# Side-chain swaps in a minibinder against 7,8-dihydroneopterin aldolase

The target is 7,8-dihydroneopterin aldolase from Halanaerobium.

Target sequence: MKNSIALNEMIFYAYHGVRECEKEQGQRFILNFKAEVDFEAAAVNDDLNKTVSYSEVYKVIRKIVEGNKYDLLESLAYKIICDLFTEFSLLDEIEIEVKKPMVPIPGILSSASVKMSRRRTEVEQNA

Starting binder sequence: GNEKEIETLELEVEKLEIEAQQVVLKAEMIQPKSEGDWLDLWAEYIKPDKKVVEIIHKIAELAQ

Co-folded model of the target and the binder:
């Protein structure tokens, strides 16, 4: 990813997961977003209309995370990528990481996570 | 303006996170042998977390 924007360590409370305790109690999720944007014209001309608003991306991500209840983090990540491509035409590639820092797995680990990356063309060809 | 309220909320988050960490230490000491016992500890561990996230969002709102 050559030219990118990022939103790091976004924290949400939600009810995603396959276990009944996750669906009932909920837990925090930590998200990392990175996307390729052609913002050359915005940078050259100091023109905010030629780039992507961080706050608008955040609002879309928050609505999806807090407004849905998926079994799989892969499904959550995929929905976020698809909706962001729909809402923000300047995004060419999106990477999403979804972390469960408080995962209910017997064992010693600090988190579980899914990372998904798609180019716009990959998503539009399969739509 | 909101600096004192933010500081109070930050202390409350720290207190709640310490409570959750105490459950982690308990789990490490006991080393529960059944999945049921493990999930009971997880429920105790996660119990304050909704409040923590609510407070984090409140702090962000006050700080803007």
């Amino acid at each position: 990813m050559k030219n990118s924007i990022a939103l790091n360590e976004m924290i949400f409370y939600a009810y995603h997961g396959v276990r009944e305790c996750e669906k009932e109690q909920g837990q925090r999720f930590i998200l990392n977003f990175k996307a390729e944007v052609d913002f050359e014209a915005a940078a050259v001309n100091d023109d905010l209309n030629k780039t992507v608003s961080y706050s608008e991306v955040y609002k879309v991500i928050r609505k999806i995370v807090e407004g849905n209840k998926y079994d799989l983090l892969e499904s959550l990540a995929y929905k976020i990528i698809c909706d962001l491509f729909t809402e923000f035409s300047l995004l060419d590639e999106i990477e999403i990481e979804v972390k469960k820092p408080m995962v209910p797995i017997p064992g010693i680990l600090s988190s579980a996570s899914v990372k998904m990356s798609r180019r716009r063309t990959e998503v539009e060809q399969n739509a | 303006g909101n600096e004192k309220e933010i500081e109070t909320l930050e202390l409350e988050v720290e207190k709640l996170e310490i409570e959750a960490q105490q459950v982690v230490l308990k789990a490490e000491m006991i080393q529960p042998k059944s999945e049921g016992d493990w999930l009971d500890l997880w429920a105790e561990y996660i119990k304050p977390d909704k409040k923590v996230v609510e407070i984090i969002h409140k702090i962000a709102e006050l700080a803007q």

All structures and outcomes here are computed, and none is confirmed by experiment.

## Trial 1: Position 49

The variant with proline in place of the binder's Asp49 is predicted to bind far less avidly than the starting design, our first incumbent. Asp49 forms a salt bridge with target Arg28, hydrogen-bonds to its backbone, and touches target Tyr13 and Met102. Proline offers no charge and probably disrupts the binder's second helix, and the variant has no reliable placement. Asp49 stays.

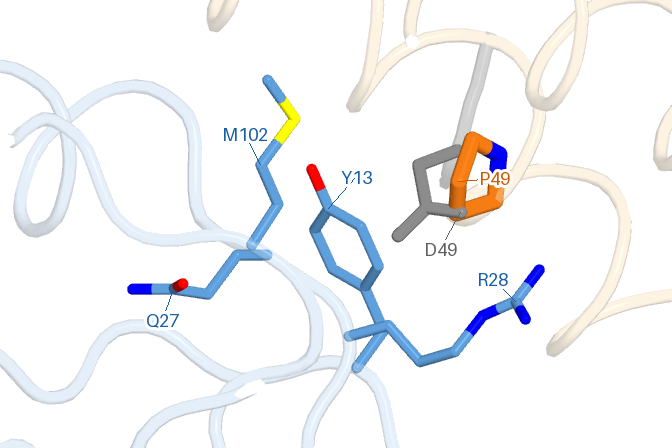
Proline (orange) in place of binder Asp49 (gray), with target Tyr13, Gln27, Arg28 and Met102 in blue. The close-ups each come from a single predicted structure, whose polar contacts are dashed; the text follows the consensus of the predictions, so the two can differ.

## Trial 2: Position 45

Once phenylalanine stands in place of the binder's Tyr45, predicted affinity is higher. The ring keeps its contact with target Met102 and adds target Pro101, suggesting that this nonpolar patch prefers a ring without a hydroxyl. Among other shifts, binder Glu17 gains a salt bridge with target Arg28, while binder Lys50 loses its hydrogen bond to target Tyr15. Phe45 joins the incumbent.

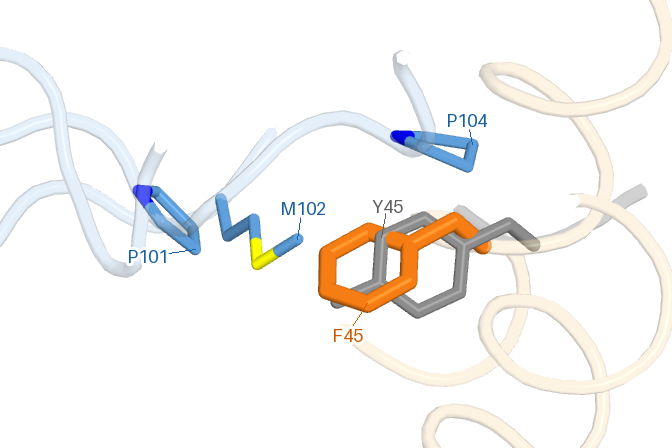
Phenylalanine in place of binder Tyr45, with target Pro101, Met102 and Pro104.

## Trial 3: Positions 41 and 49

Alanine in place of Leu41 and threonine in place of Asp49, introduced together into the incumbent, shift predicted binding very unfavorably. No dependable complex emerges. Binder Leu41 has no lasting target contact, so losing the charge that pairs with target Arg28 is a plausible cause, but the two swaps cannot be separated here. Neither is kept.

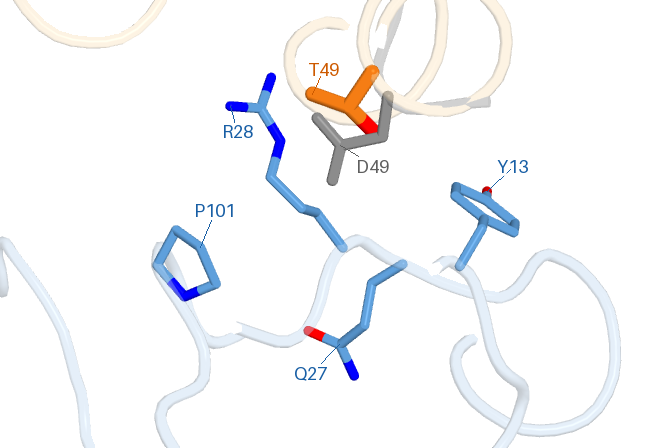
Threonine in place of binder Asp49, with target Tyr13, Gln27, Arg28 and Pro101.

## Trial 4: Position 41

With valine in place of Leu41, the binder is expected to bind less avidly than the incumbent. Neither side chain consistently touches the target, though nearby packing shifts, and binder Trp42 loses target Val103. Valine branches close to the backbone and suits helices less well than leucine, so the effect may be indirect. Leu41 stays.

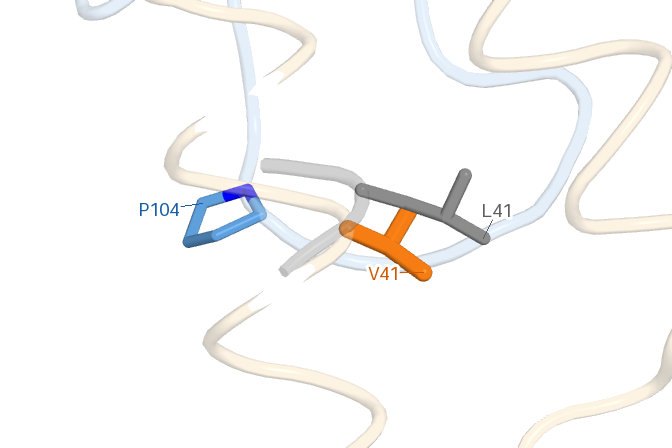
Valine in place of binder Leu41, with target Pro104.

## Trial 5: Position 17

With alanine in place of Glu17 on the binder's first helix, computed affinity is much lower. The glutamate's salt bridge with target Arg28 disappears, and binder Asp49 stops touching target Tyr13 and Gln27. Alanine is presumably too short to support this part of the interface. The swap is dropped.

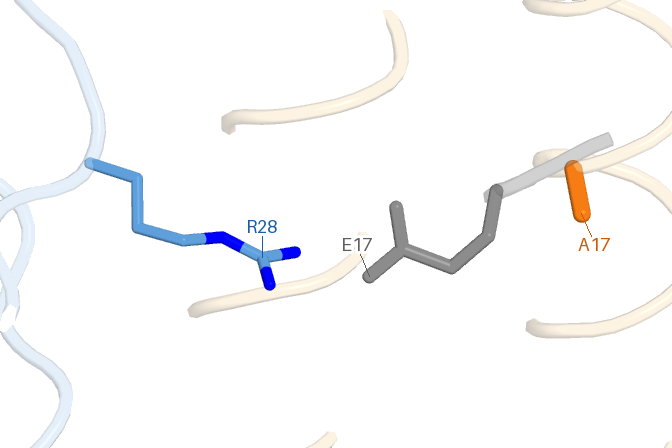
Alanine in place of binder Glu17, with target Arg28.

## Trial 6: Position 49

Glutamate in place of the incumbent's Asp49 shifts modelled binding unfavorably. It preserves the salt bridge with target Arg28 and the contact with target Tyr13, but loses the hydrogen bond to the arginine's backbone and the packing against target Gln27 and Arg28. Charge alone seems insufficient, since one extra methylene changes where the carboxylate can sit. Asp49 stays.

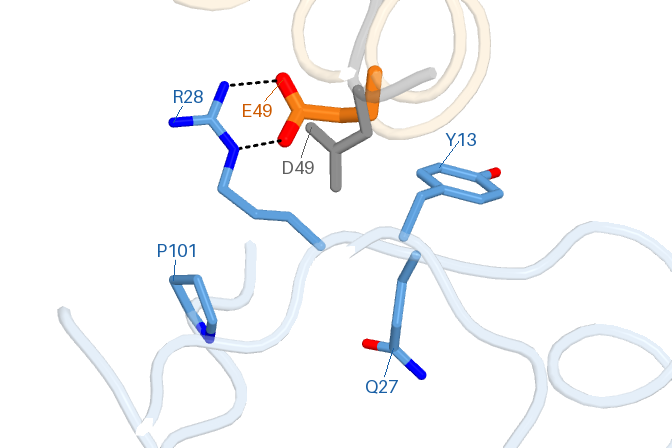
Glutamate in place of binder Asp49, with target Tyr13, Gln27, Arg28 and Pro101.

## Trial 7: Position 45

The variant carrying tryptophan in place of the binder's Phe45 is predicted to bind less avidly. The larger ring still meets target Met102 but loses target Pro101, and binder Trp42 no longer touches target Val103. Taken with the tyrosine result, this suggests that a compact, wholly nonpolar ring fits best. Phe45 stays.

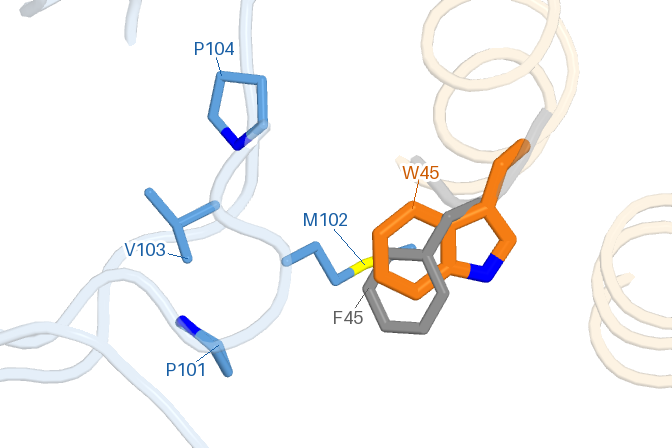
Tryptophan in place of binder Phe45, with target Pro101, Met102, Val103 and Pro104.

## Trial 8: Position 57

Once asparagine sits in place of His57, late in the binder's second helix, expected affinity is lower. Histidine hydrogen-bonds to both the backbone of target Ile11 and target Arg62, whereas asparagine only grazes the arginine. Although polar, it is probably too short to span the two partners. His57 stays.

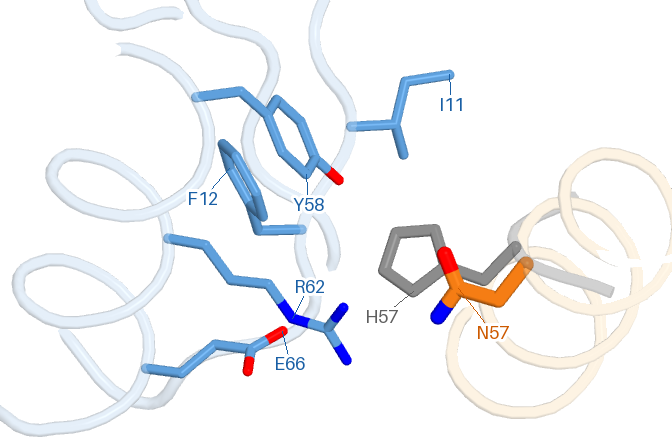
Asparagine in place of binder His57, with target Ile11, Phe12, Tyr58, Arg62 and Glu66.

## Trial 9: Position 17

Tryptophan in place of the incumbent's Glu17 moves predicted binding unfavorably. The ring lies against target Arg28, replacing a salt bridge with packing, and binder Ile46 and Asp49 both lose touch with target Gln27. Keeping some contact with the arginine may explain why tryptophan costs less than alanine. Glu17 is retained.

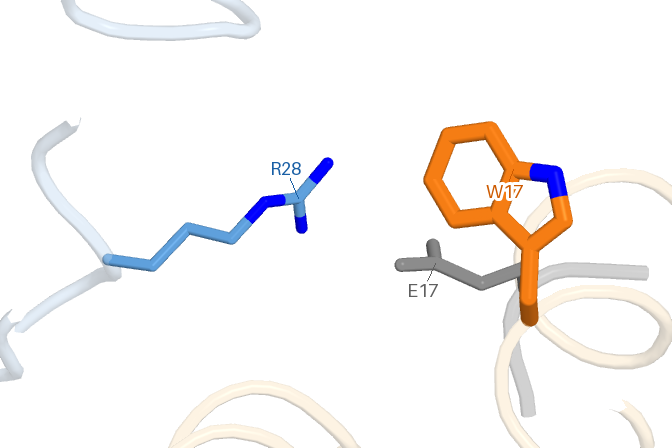
Tryptophan in place of binder Glu17, with target Arg28.

## Trial 10: Positions 46 and 57

A binder with leucine in place of Ile46 and glutamate in place of His57 is expected to bind far less avidly. In the incumbent, Ile46 rests against target Gln25 and Gln27, and His57 links target Ile11 and Arg62. The variant's placement is too uncertain to read contacts from, and neither swap can be blamed alone. Both are dropped.

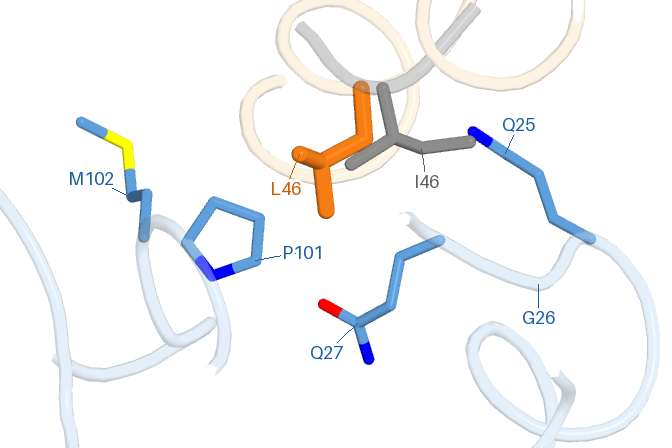
Leucine in place of binder Ile46, with target Gln25, Gly26, Gln27, Pro101 and Met102.

## Trial 11: Position 57

With phenylalanine in place of the binder's His57, predicted affinity falls steeply. The new ring leans on target Arg62 but can make neither of histidine's hydrogen bonds, and binder Val53 loses target Phe12. Since asparagine also falls short, the position appears to need both reach and polar atoms. The incumbent stands.

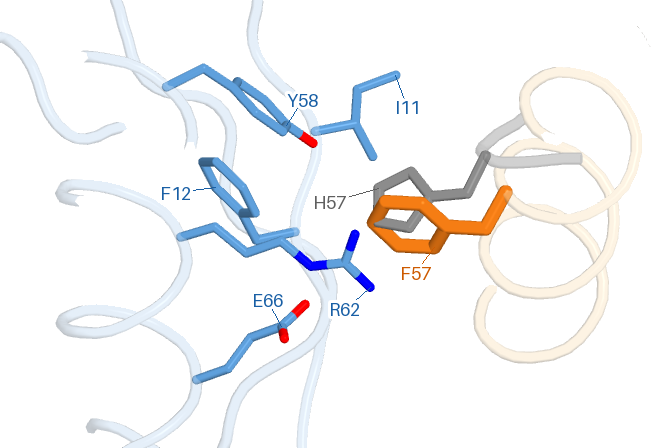
Phenylalanine in place of binder His57, with target Ile11, Phe12, Tyr58, Arg62 and Glu66.

## Trial 12: Position 39

Lysine in place of the incumbent's Leu39 shifts computed binding sharply for the worse. Leucine, early in the second helix, lies against target Arg19, while the lysine variant finds no convincing bound arrangement. Repulsion between two positive side chains is a likely reason. Lysine is not carried forward.

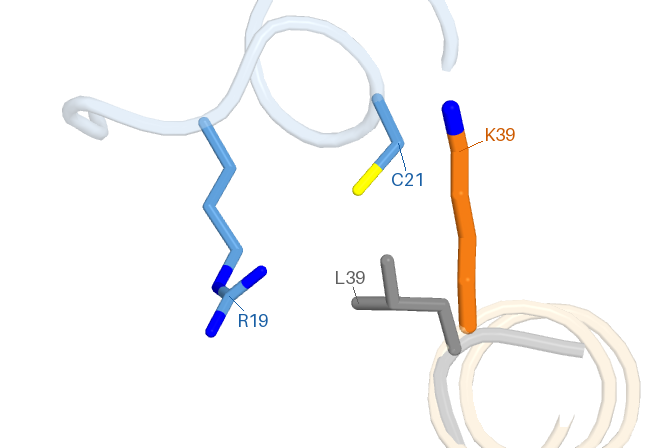
Lysine in place of binder Leu39, overlaid on the incumbent's pose, with target Arg19 and Cys21.

## Trial 13: Position 46

The variant with glutamine in place of the binder's Ile46 is predicted to bind more avidly. Glutamine touches the same target residues, Gln25 and Gln27, and its amide may suit these polar neighbors better. Binder Lys50 regains its hydrogen bond to target Tyr15. Binder Glu17 loses its salt bridge with target Arg28, so that pairing seems dispensable here. Gln46 joins the incumbent.

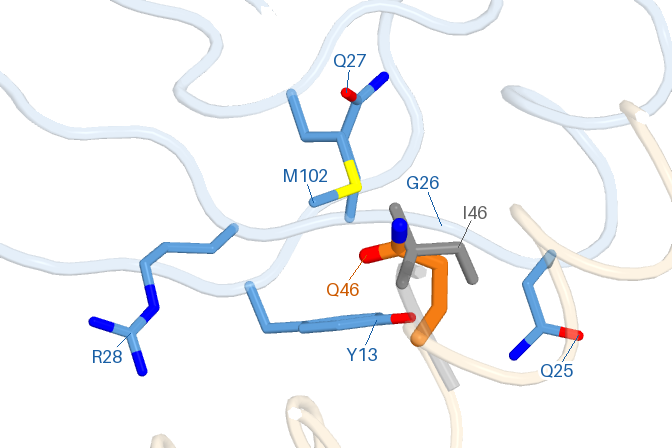
Glutamine in place of binder Ile46, with target Tyr13, Gln25, Gln27 and neighbors.

## Trial 14: Position 39

Once tyrosine is in place of the binder's Leu39, modelled affinity is essentially unchanged. Leucine contacts target Arg19 and Pro104. Tyrosine keeps the arginine contact, adds a hydrogen bond to it, and trades target Pro104 for Pro106. An added hydrogen bond need not bring a net gain, and the incumbent stands.

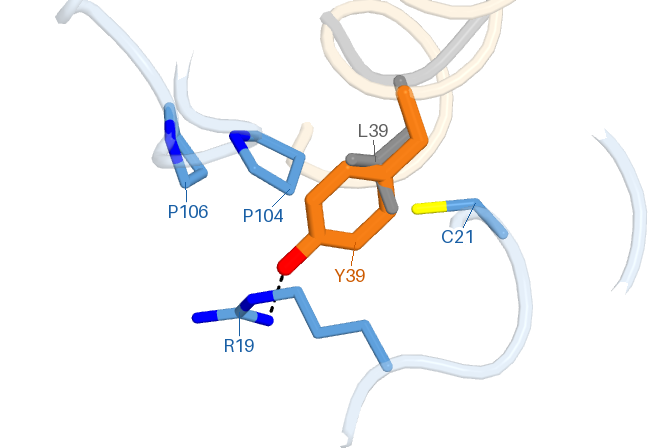
Tyrosine in place of binder Leu39, with target Arg19, Cys21, Pro104 and Pro106.

## Trial 15: Positions 30 and 39

Glutamate in place of Ile30 and tyrosine in place of Leu39, added together to the incumbent, shift predicted binding favorably. Tyr39 hydrogen-bonds to target Arg19 and now touches both target Pro104 and Pro106. Binder Met29 reaches target Met102, and binder Gln46 gains a backbone hydrogen bond with target Tyr13, although binder Glu35 loses its salt bridge with target Arg19.

Tyrosine alone is neutral, so Glu30 appears to contribute, by itself or through the pairing. Its contacts do not explain how, as neither residue at this first-helix position steadily touches the target. Both swaps are kept.

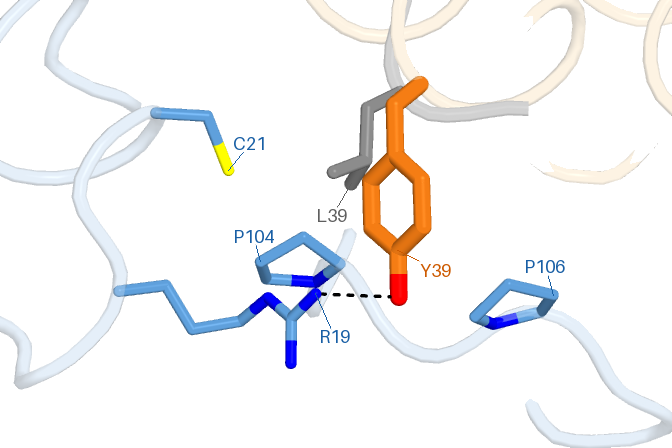
Tyrosine in place of binder Leu39, shown with target Arg19, Cys21, Pro104 and Pro106.

## Trial 16: Positions 16 and 58

With alanine in place of Leu16 and glutamine in place of Lys58, the binder is expected to bind about as well as the incumbent. Neither position holds a lasting target contact before or after, which is consistent with the lack of effect. Neither swap is adopted.

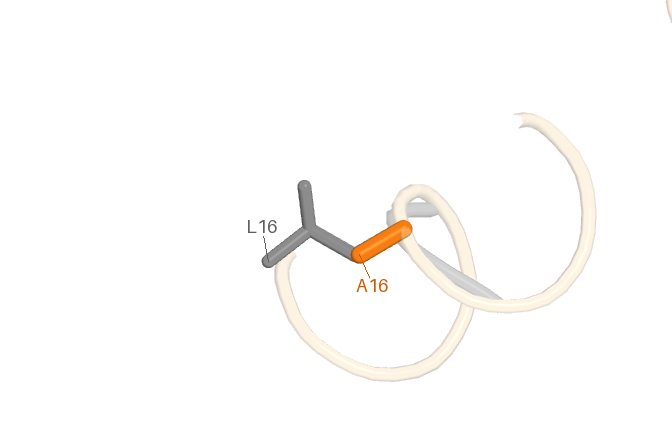
Alanine in place of binder Leu16, with no target residue near enough to draw.

## What this target wants from a binder

The best design comes from trial 15 and is predicted to bind far better than the start. It carries Glu30, Tyr39, Phe45 and Gln46.

Final binder sequence: GNEKEIETLELEVEKLEIEAQQVVLKAEMEQPKSEGDWYDLWAEFQKPDKKVVEIIHKIAELAQ

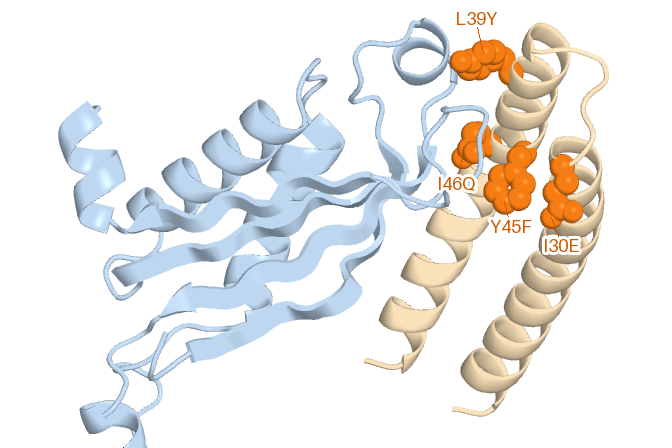
The final complex, with the target pale blue, the binder pale orange and the side chains that differ from the start as orange spheres.

The predictions favor an interface carried mainly by the binder's second helix, and the final complex is modelled with confidence. At one end, binder Trp38, Tyr39, Trp42 and Phe45 cover the target loop from Met102 to Pro106, although the two tryptophans are untested by swaps. Binder position 45 does better with phenylalanine than with tyrosine or tryptophan. Position 39 accepts leucine or tyrosine beside target Arg19, with tyrosine coming out ahead only alongside binder Glu30.

Further along the helix, the predictions favor polar side chains of a particular size. Binder Gln46 lies against target Gln25 and Gln27, the short acid Asp49 pairs with target Arg28, and His57 bridges target Ile11 and Arg62. In between, binder Lys50 hydrogen-bonds to target Tyr15, and binder Val53 covers the target strand from Ile11 to Tyr13.

In the binder, the predictions argue against lysine at position 39, proline or a longer acid at 49, and side chains that give up the hydrogen bonds at 57. They also favor keeping Glu17 and Leu41, whose tested replacements do worse even though neither residue is a steady contact in the final interface.